# Fitting a nanobody to a Bradyrhizobium HNH domain protein

The target, from a Bradyrhizobium HNH domain-containing protein: MADVIYKRCYFDWGGRCAYCDVALSRQKTGGNVKASIDHFIPLAKGGQNGRSNRVLACYPCNLAKGDTDPRETNQWPDVEQRLAEIAATPLLSHGKLRQLIPELVKQLGVGA

The starting nanobody (VHH): QVQLQESGGGLVQPGGSLRLSCAASGFSVRFSIMSWVRQAPGEGREWVSSISPGGGFIYYADSVKGRFTIARDNVKNTLYLLMDSLKSDDTAVYYCARLPLAKNSASWGQGTQVTVSS

Folding the sequences together gives this model.
Amino acid sequence: MADVIYKRCYFDWGGRCAYCDVALSRQKTGGNVKASIDHFIPLAKGGQNGRSNRVLACYPCNLAKGDTDPRETNQWPDVEQRLAEIAATPLLSHGKLRQLIPELVKQLGVGA
Amino acid sequence: QVQLQESGGGLVQPGGSLRLSCAASGFSVRFSIMSWVRQAPGEGREWVSSISPGGGFIYYADSVKGRFTIARDNVKNTLYLLMDSLKSDDTAVYYCARLPLAKNSASWGQGTQVTVSS
Repeated sequence: MADVIYKRCYFDWGGRCAYCDVALSRQKTGGNVKASIDHFIPLAKGGQNGRSNRVLACYPCNLAKGDTDPRETNQWPDVEQRLAEIAATPLLSHGKLRQLIPELVKQLGVGA
Repeated sequence: QVQLQESGGGLVQPGGSLRLSCAASGFSVRFSIMSWVRQAPGEGREWVSSISPGGGFIYYADSVKGRFTIARDNVKNTLYLLMDSLKSDDTAVYYCARLPLAKNSASWGQGTQVTVSS
């Protein structure tokens, strides 16, 4: 998978399988399972090839889902909700998020 | 309605341990930027730890690194802060917070008091 697409998807999903929550990495190493990118709505079912339809998953979960159309089965409402949030969120890198966290904390109201 | 409720604070001796909990409702902890922030009497807010959406990236302030662990339980929709090797400087009210991202607003609870005293 392309390096930039992988890094963005990895960040959006926190480096863990969206379906079973196992820790993932680009290569199988140190107890991490190899990552794949799933199209939530399969391309064969009219899903788009973009960030709002990309889910980080382990290969077993990706294969088990197969061409299942989640709009028909409603099996993964948490994943659907997260994709909606991703579509509404500016693309952030790990480095930018690490820099932003102290600033976002300063914006929290105390006692408000 | 977004709500956050901290618990698990208390009085503990130096070197002791505590586990703080933050029960959340109205949103998914799993896919939010969740943070612990503390405020000692008469001082400003100090960032303690954060966990990224999906849980793969974890950040700590230098003052707590190696002693505190942030964790979550997606089934209970609950955030945790495991505090070990507590020091008097850790005395504060601890808040859990959902940091603003996209169009959601920042949210935080009412806090739980941690007091480290001999």

The modelled site had two sides. On one, the nanobody's CDR1 and CDR2 loops met target residues Tyr10 to Asp21 and the helix carrying Asp78 and Arg82. On the other, CDR2, CDR3 and the framework lay against a largely hydrophobic, helical stretch of the target, from His94 to Leu108. Residues are numbered sequentially along each chain, without an antibody scheme.

All structures and binding changes came from a prediction model's assessment of each interface, and none was measured. Each mutant was built on and compared with the baseline, the best design up to that point.

## CDR2 and the neighbouring loops

Gly55Arg put a long, positive side chain on a CDR2 residue that only grazed target Gly14 and Arg16. Computed binding held steady. The arginine packed against both residues and made a backbone hydrogen bond with Gly14, while binder Ser28 gained a hydrogen bond to target Asp78. Binder Arg72, however, lost its salt bridge to target Asp21, so gains and losses may have cancelled. The starting design remained the baseline.

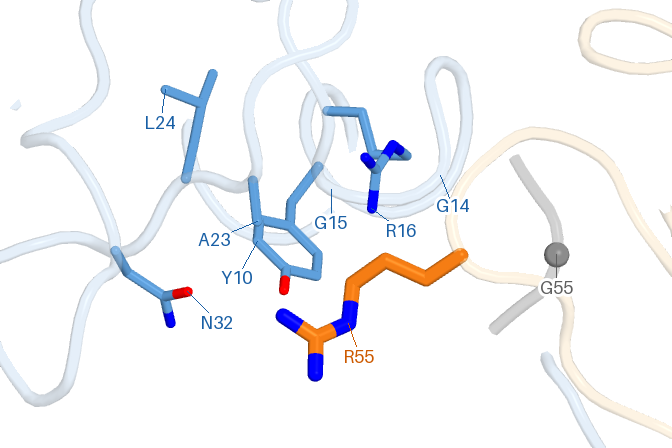
Gly55Arg near target Gly14 and Arg16, with the old binder laid onto the new pose, the old residue gray, the new one orange and the target blue. Throughout, dashed lines are the polar contacts of just the one model drawn; the description keeps to bonds found in a majority of the models.

Phe31Asp/Ser50Thr/Leu99Gly changed all three CDRs. Binder Phe31 had rested against target Trp13, Asp78 and Arg82, Ser50 against target Ile101, and Leu99 against target Ile101 and Val105. Computed binding went down, and the model could not place the mutant reliably. Removing two hydrophobic side chains was a plausible cause, though no single mutation could be blamed.

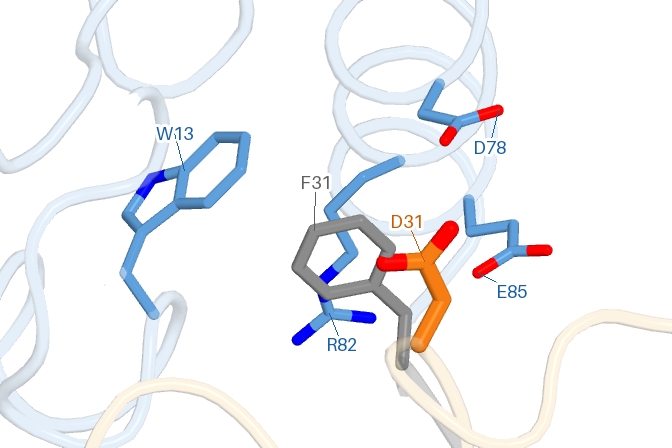
Phe31Asp laid onto the earlier pose, beside target Trp13, Asp78 and Arg82.

Phe57Glu replaced a CDR2 ring that sat among target Tyr10, Phe11, Gly14 and His94. This lowered computed binding and left no dependable pose to inspect. A flexible, negative side chain probably made a poor partner for that cluster of rings, since a carboxylate is costly to take out of water.

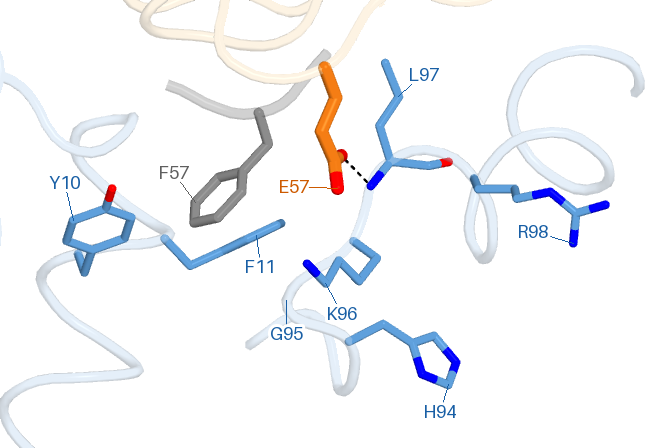
Phe57Glu with target Tyr10, Phe11 and His94.

Phe57Asp put a shorter acid in place of the same ring. Computed binding again fell, with the nanobody's position uncertain. Aspartate likely shared glutamate's difficulty, offering charge where the target presented aromatic surface.

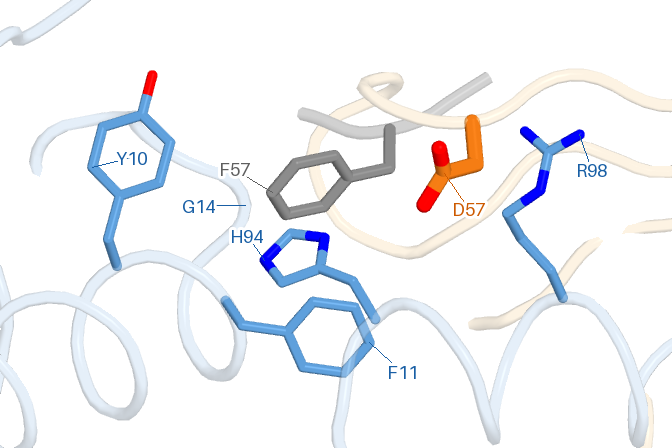
Phe57Asp among target Tyr10, Phe11, Gly14 and His94.

Phe31Asp/Tyr59Leu/Ala102Met altered the ring beside target Trp13 along with two other positions. Binder Tyr59 had hydrogen-bonded to target His94 and leaned on His94, Arg98 and Ile101, while binder Ala102 touched target Ala88 and Thr89. The combination brought computed binding down and gave no trustworthy structure. An acid near target Asp78, or the loss of tyrosine's ring and hydroxyl, could have contributed, but the effects were not separable.

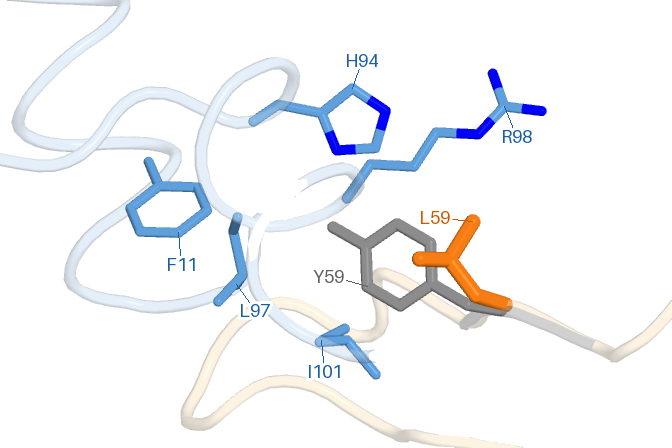
Tyr59Leu overlaid on the earlier pose, near target His94, Arg98 and Ile101.

Pro53Met exchanged a rigid CDR2 residue touching target Arg82 for a flexible one. Computed binding barely moved, and the mutation was not kept. Methionine preserved that contact, although binder Arg30 lost its hydrogen bond to the backbone of target Cys17. Proline's ring was apparently dispensable here.

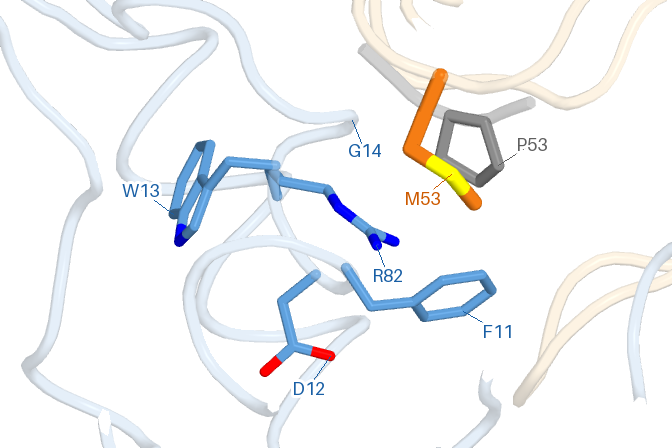
Pro53Met beside target Trp13, Gly14 and Arg82.

Ser52Ile enlarged a small, polar CDR2 residue that brushed target Gly14 and Leu97. There was no real change in computed binding, so the baseline stood. Isoleucine reached target Phe11, but binder Tyr59 stopped packing against target His94, and binder Arg72 lost its salt bridge. The added bulk seemed to trade one contact for others.

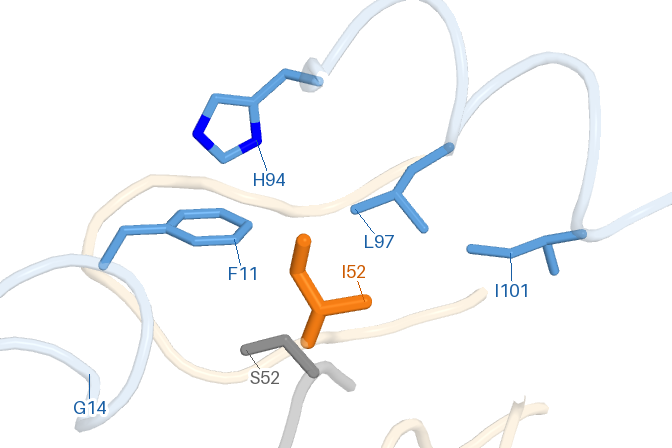
Ser52Ile with target Phe11, Gly14, His94 and Leu97.

Ser50Arg/Gly54Tyr/Phe57Gln reworked CDR2 more broadly. Ser50 had touched target Ile101, Gly54 had skimmed target Trp13, Gly14, Arg16 and Asp21, and Phe57 had occupied the aromatic cluster. Computed binding dropped, and the model settled on no clear arrangement. Losing the ring fitted the earlier results at position 57, though crowding from either enlarged residue was also possible.

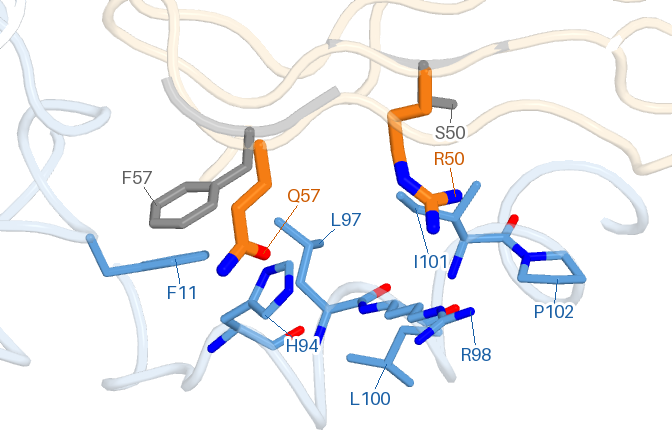
Phe57Gln and Ser50Arg laid onto the earlier pose, with target Phe11, His94, Arg98 and Ile101.

Ser50Arg alone isolated the change at the serine facing target Ile101. It was enough to send computed binding down. Without a reliable pose the cause stayed uncertain, but arginine may have been too large for the space, and its charge unwelcome near target Arg98.

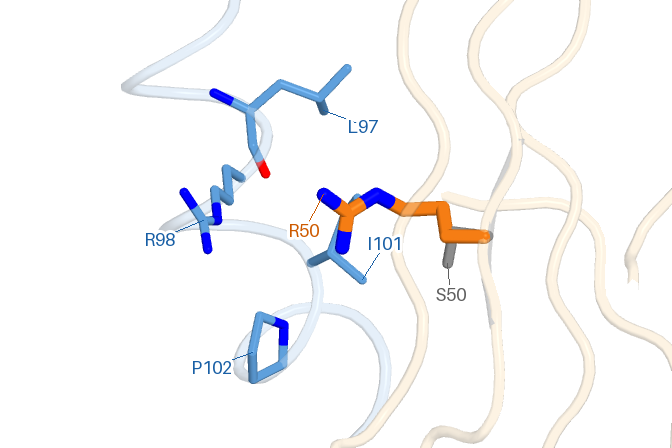
Ser50Arg superimposed on the earlier pose, near target Leu97, Arg98 and Ile101.

Ile33Val/Gly54Glu/Gly56Lys trimmed a CDR1 residue in faint contact with target Leu97 and gave two CDR2 glycines charged side chains. Gly54 had bordered the target loop containing Asp21, and Gly56 had shared a backbone hydrogen bond with target Gly14. Computed binding declined, and the new contacts could not be read with confidence. Glycine permits tight turns and close backbone approaches, which this mutant may have disturbed.

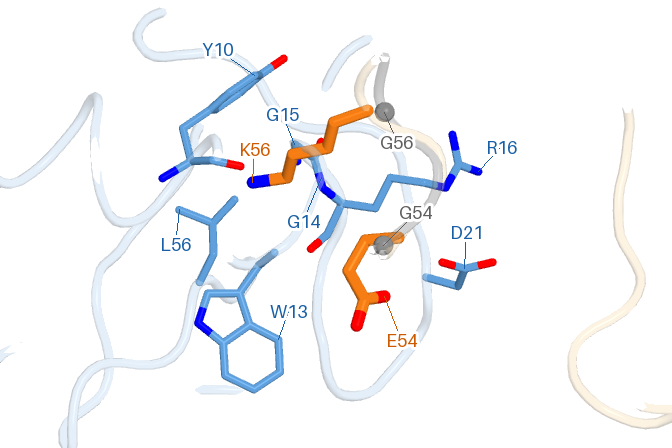
Gly54Glu and Gly56Lys placed on the earlier pose, beside target Gly14, Arg16 and Asp21.

## CDR1 and the target's aromatic residues

Arg30Tyr replaced a CDR1 arginine that hydrogen-bonded to the backbone of target Cys17 and Ala18 and lay against Ala18. Computed binding went down, with no convincing pose. Arginine can donate hydrogen bonds to several backbone carbonyls at once, an arrangement that tyrosine probably could not reproduce.

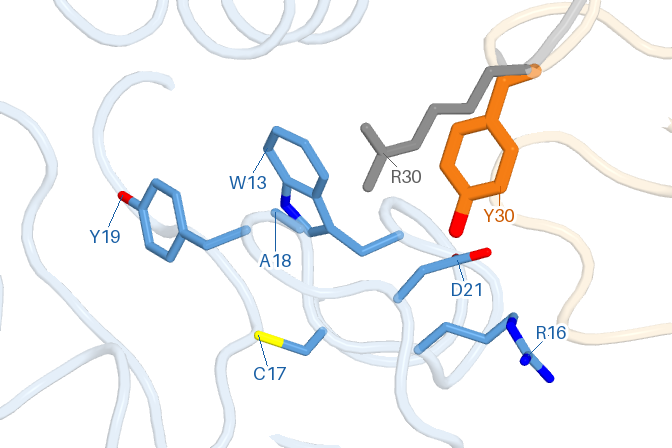
Arg30Tyr laid onto the earlier pose, near target Cys17, Ala18 and Asp21.

Phe31Leu swapped the ring against target Trp13, Asp78 and Arg82 for a smaller hydrophobic side chain. Computed binding went up, and this mutant became the baseline. Leucine kept those partners and added target Val79. Elsewhere, binder Ser28 met target Asp78 and binder Leu101 reached target Leu97 and Leu104, while binder Ser50 and Leu99 lost some packing. The gain may have come from a small resettling of the whole nanobody.

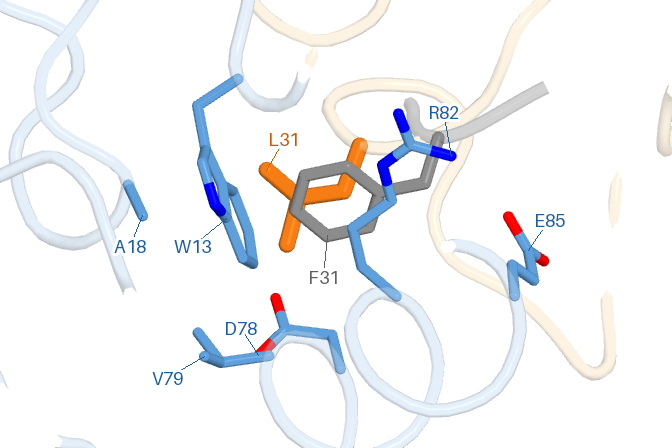
Phe31Leu among target Trp13, Asp78, Val79 and Arg82.

Phe57Arg introduced a positive charge where the CDR2 ring met target Tyr10, Phe11, Gly14 and His94. Computed binding fell sharply, and the model could not position the nanobody with confidence. Since both signs of charge had now fared poorly, the missing ring looked like the common problem.

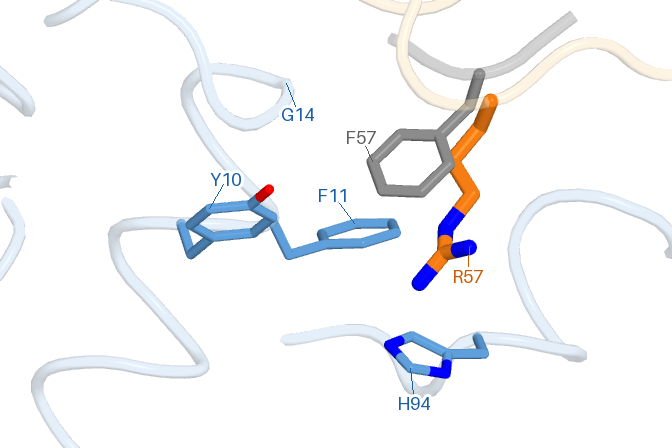
Phe57Arg with target Tyr10, Phe11, Gly14 and His94.

## CDR3 and the helix around target Leu108

Ala106Ile extended a CDR3 residue that scarcely reached target Leu108. Computed binding stayed about level, leaving the baseline as it was. Isoleucine did pack against Leu108, but binder Leu101 lost contact with target Thr89, perhaps offsetting the benefit.

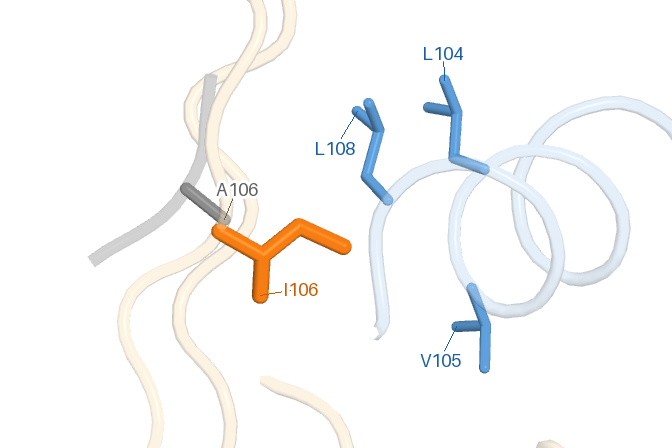
Ala106Ile facing target Leu104, Val105 and Leu108.

Leu31Phe/Pro100Asn/Ala106Ile restored the CDR1 ring and changed two CDR3 residues. Leu31 had touched target Trp13, Asp78, Val79 and Arg82, Pro100 had no consistent target partner, and Ala106 lay at the edge of target Leu108. Computed binding rose substantially, and all three mutations entered the baseline.

Phe31 kept leucine's partners and added target Ala18, while Ile106 packed against target Val105 and Leu108. Binder Ser50 and Leu99 picked up target Ile101, although binder Arg45 lost its hydrogen bond to the backbone of target Lys106. Asn100 made no lasting contact.

These contacts did not fully explain so large a rise: Ala106Ile alone had been neutral, and leucine had earlier outperformed phenylalanine at position 31. Removing the proline may have let CDR3 settle differently, but Pro100Asn was never tested alone, so the credit belonged to the combination.

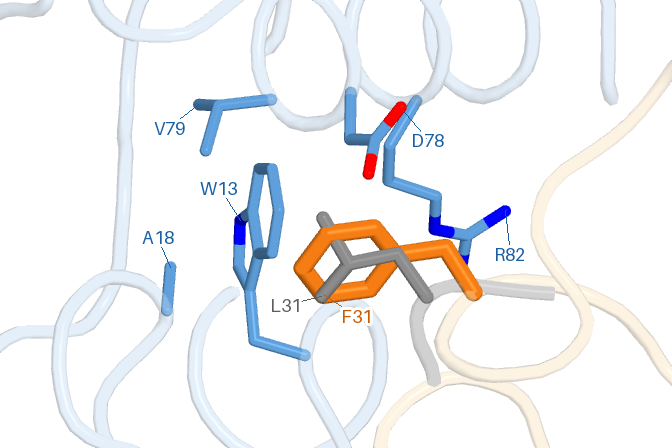
Leu31Phe with target Trp13, Ala18, Asp78, Val79 and Arg82.

Ser105Thr added a methyl group to a CDR3 residue in glancing contact with target Leu108. Computed binding was essentially unchanged, and serine stayed. Threonine touched the target just as lightly, suggesting a peripheral position.

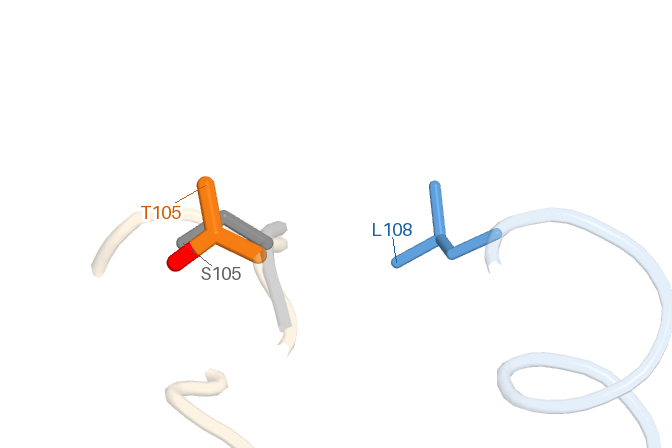
Ser105Thr beside target Leu108.

## CDR1 and CDR2 around target His94 and Leu97

Ser52Ala removed the hydroxyl from the CDR2 serine that grazed target Gly14. This raised computed binding, and the mutation was carried forward. Alanine only brushed target Leu97, so the contacts offered little explanation. Shedding a polar group near hydrophobic surface may have helped, with isoleucine's bulk cancelling that advantage earlier, though the two were tested on different baselines.

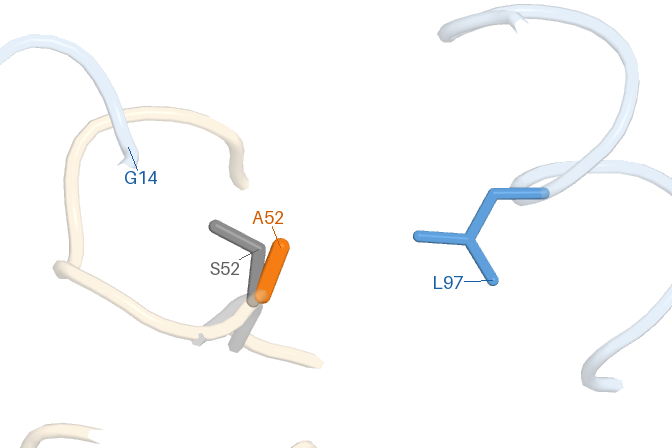
Ser52Ala near target Gly14 and Leu97.

Phe31Leu/Ile33Glu/Phe57Asp changed three hydrophobic residues. Phe31 had occupied the patch around target Trp13, Ile33 now rested on target Ile101, and Phe57 sat in the aromatic cluster. Computed binding went down steeply. Leu31 kept its patch apart from target Ala18, but Glu33 hardly reached Ile101. Asp57 hydrogen-bonded to target His94 while losing Tyr10, Phe11 and Gly14, and binder Arg30 lost contacts with target Cys17 and Ala18. The acids were the likelier culprits, given the earlier single mutants at positions 31 and 57.

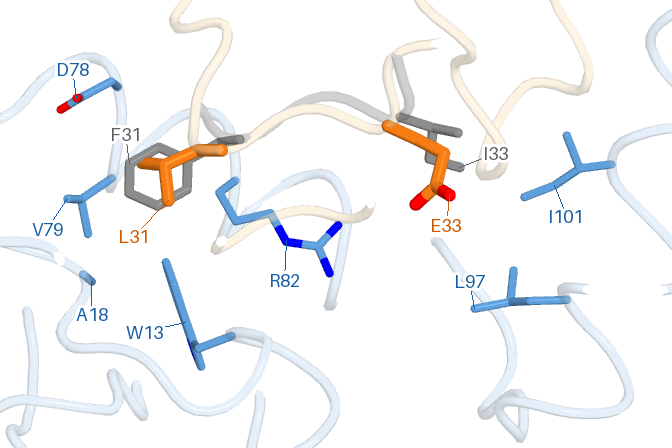
Phe31Leu and Ile33Glu with target Trp13, Arg82, Leu97 and Ile101.

Phe57Ile replaced the ring against target Tyr10, Phe11, Gly14 and His94 with a branched hydrophobic side chain. The result was a large fall in computed binding. Isoleucine retained only His94. Binder Tyr59 and Leu99 gained contacts, but Ser28 and Arg30 lost packing, and binder Pro53 lost a backbone hydrogen bond with target Gly14. Hydrophobicity alone seemed insufficient, probably because spanning this cluster took the reach and flat face of a ring.

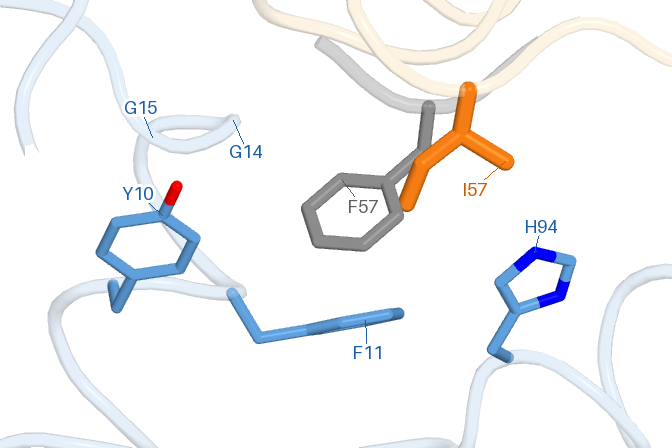
Phe57Ile among target Tyr10, Phe11, Gly14 and His94.

## The whole interface

The best design was Ser52Ala/Pro100Asn/Ala106Ile relative to the start, with position 31 back at phenylalanine. Its computed binding was far above that of the starting nanobody, and its interface was confidently predicted.

Its sequence: QVQLQESGGGLVQPGGSLRLSCAASGFSVRFSIMSWVRQAPGEGREWVSSIAPGGGFIYYADSVKGRFTIARDNVKNTLYLLMDSLKSDDTAVYYCARLNLAKNSISWGQGTQVTVSS

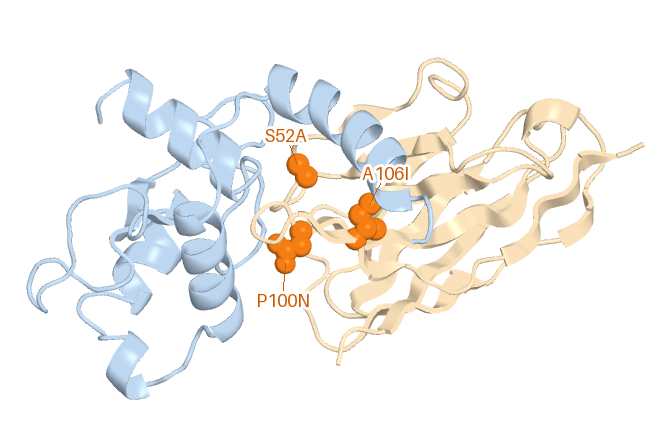
The final complex, with the target pale blue, the binder pale orange and the side chains from Ser52Ala, Pro100Asn and Ala106Ile as orange spheres.

The predictions favored a binder with phenylalanine at position 57, spanning target Tyr10, Phe11 and His94. They also favored arginine at 30, which bonded to the backbone of target Cys17 and Ala18 and, in the final design, formed a salt bridge with Asp21. Position 31 suited a hydrophobic side chain, phenylalanine or leucine, against target Trp13 and Arg82. CDR2 did best with small residues at 50 and 52 and with its backbone close to target Gly14.

Along the target's helical face, binder Ile33, Val37, Trp47, Tyr59 and Leu99 covered target Ile101 and Val105, though their individual contributions were not isolated. CDR3 scored best with isoleucine at 106 against target Leu108, in combination with asparagine at 100.

The predictions argued against charge or isoleucine at binder position 57, arginine at 50 and tyrosine at 30. More tentatively, because the evidence came from combined mutations, they disfavored acids at 31 and 33 and large or charged replacements for the glycines at 54 and 56.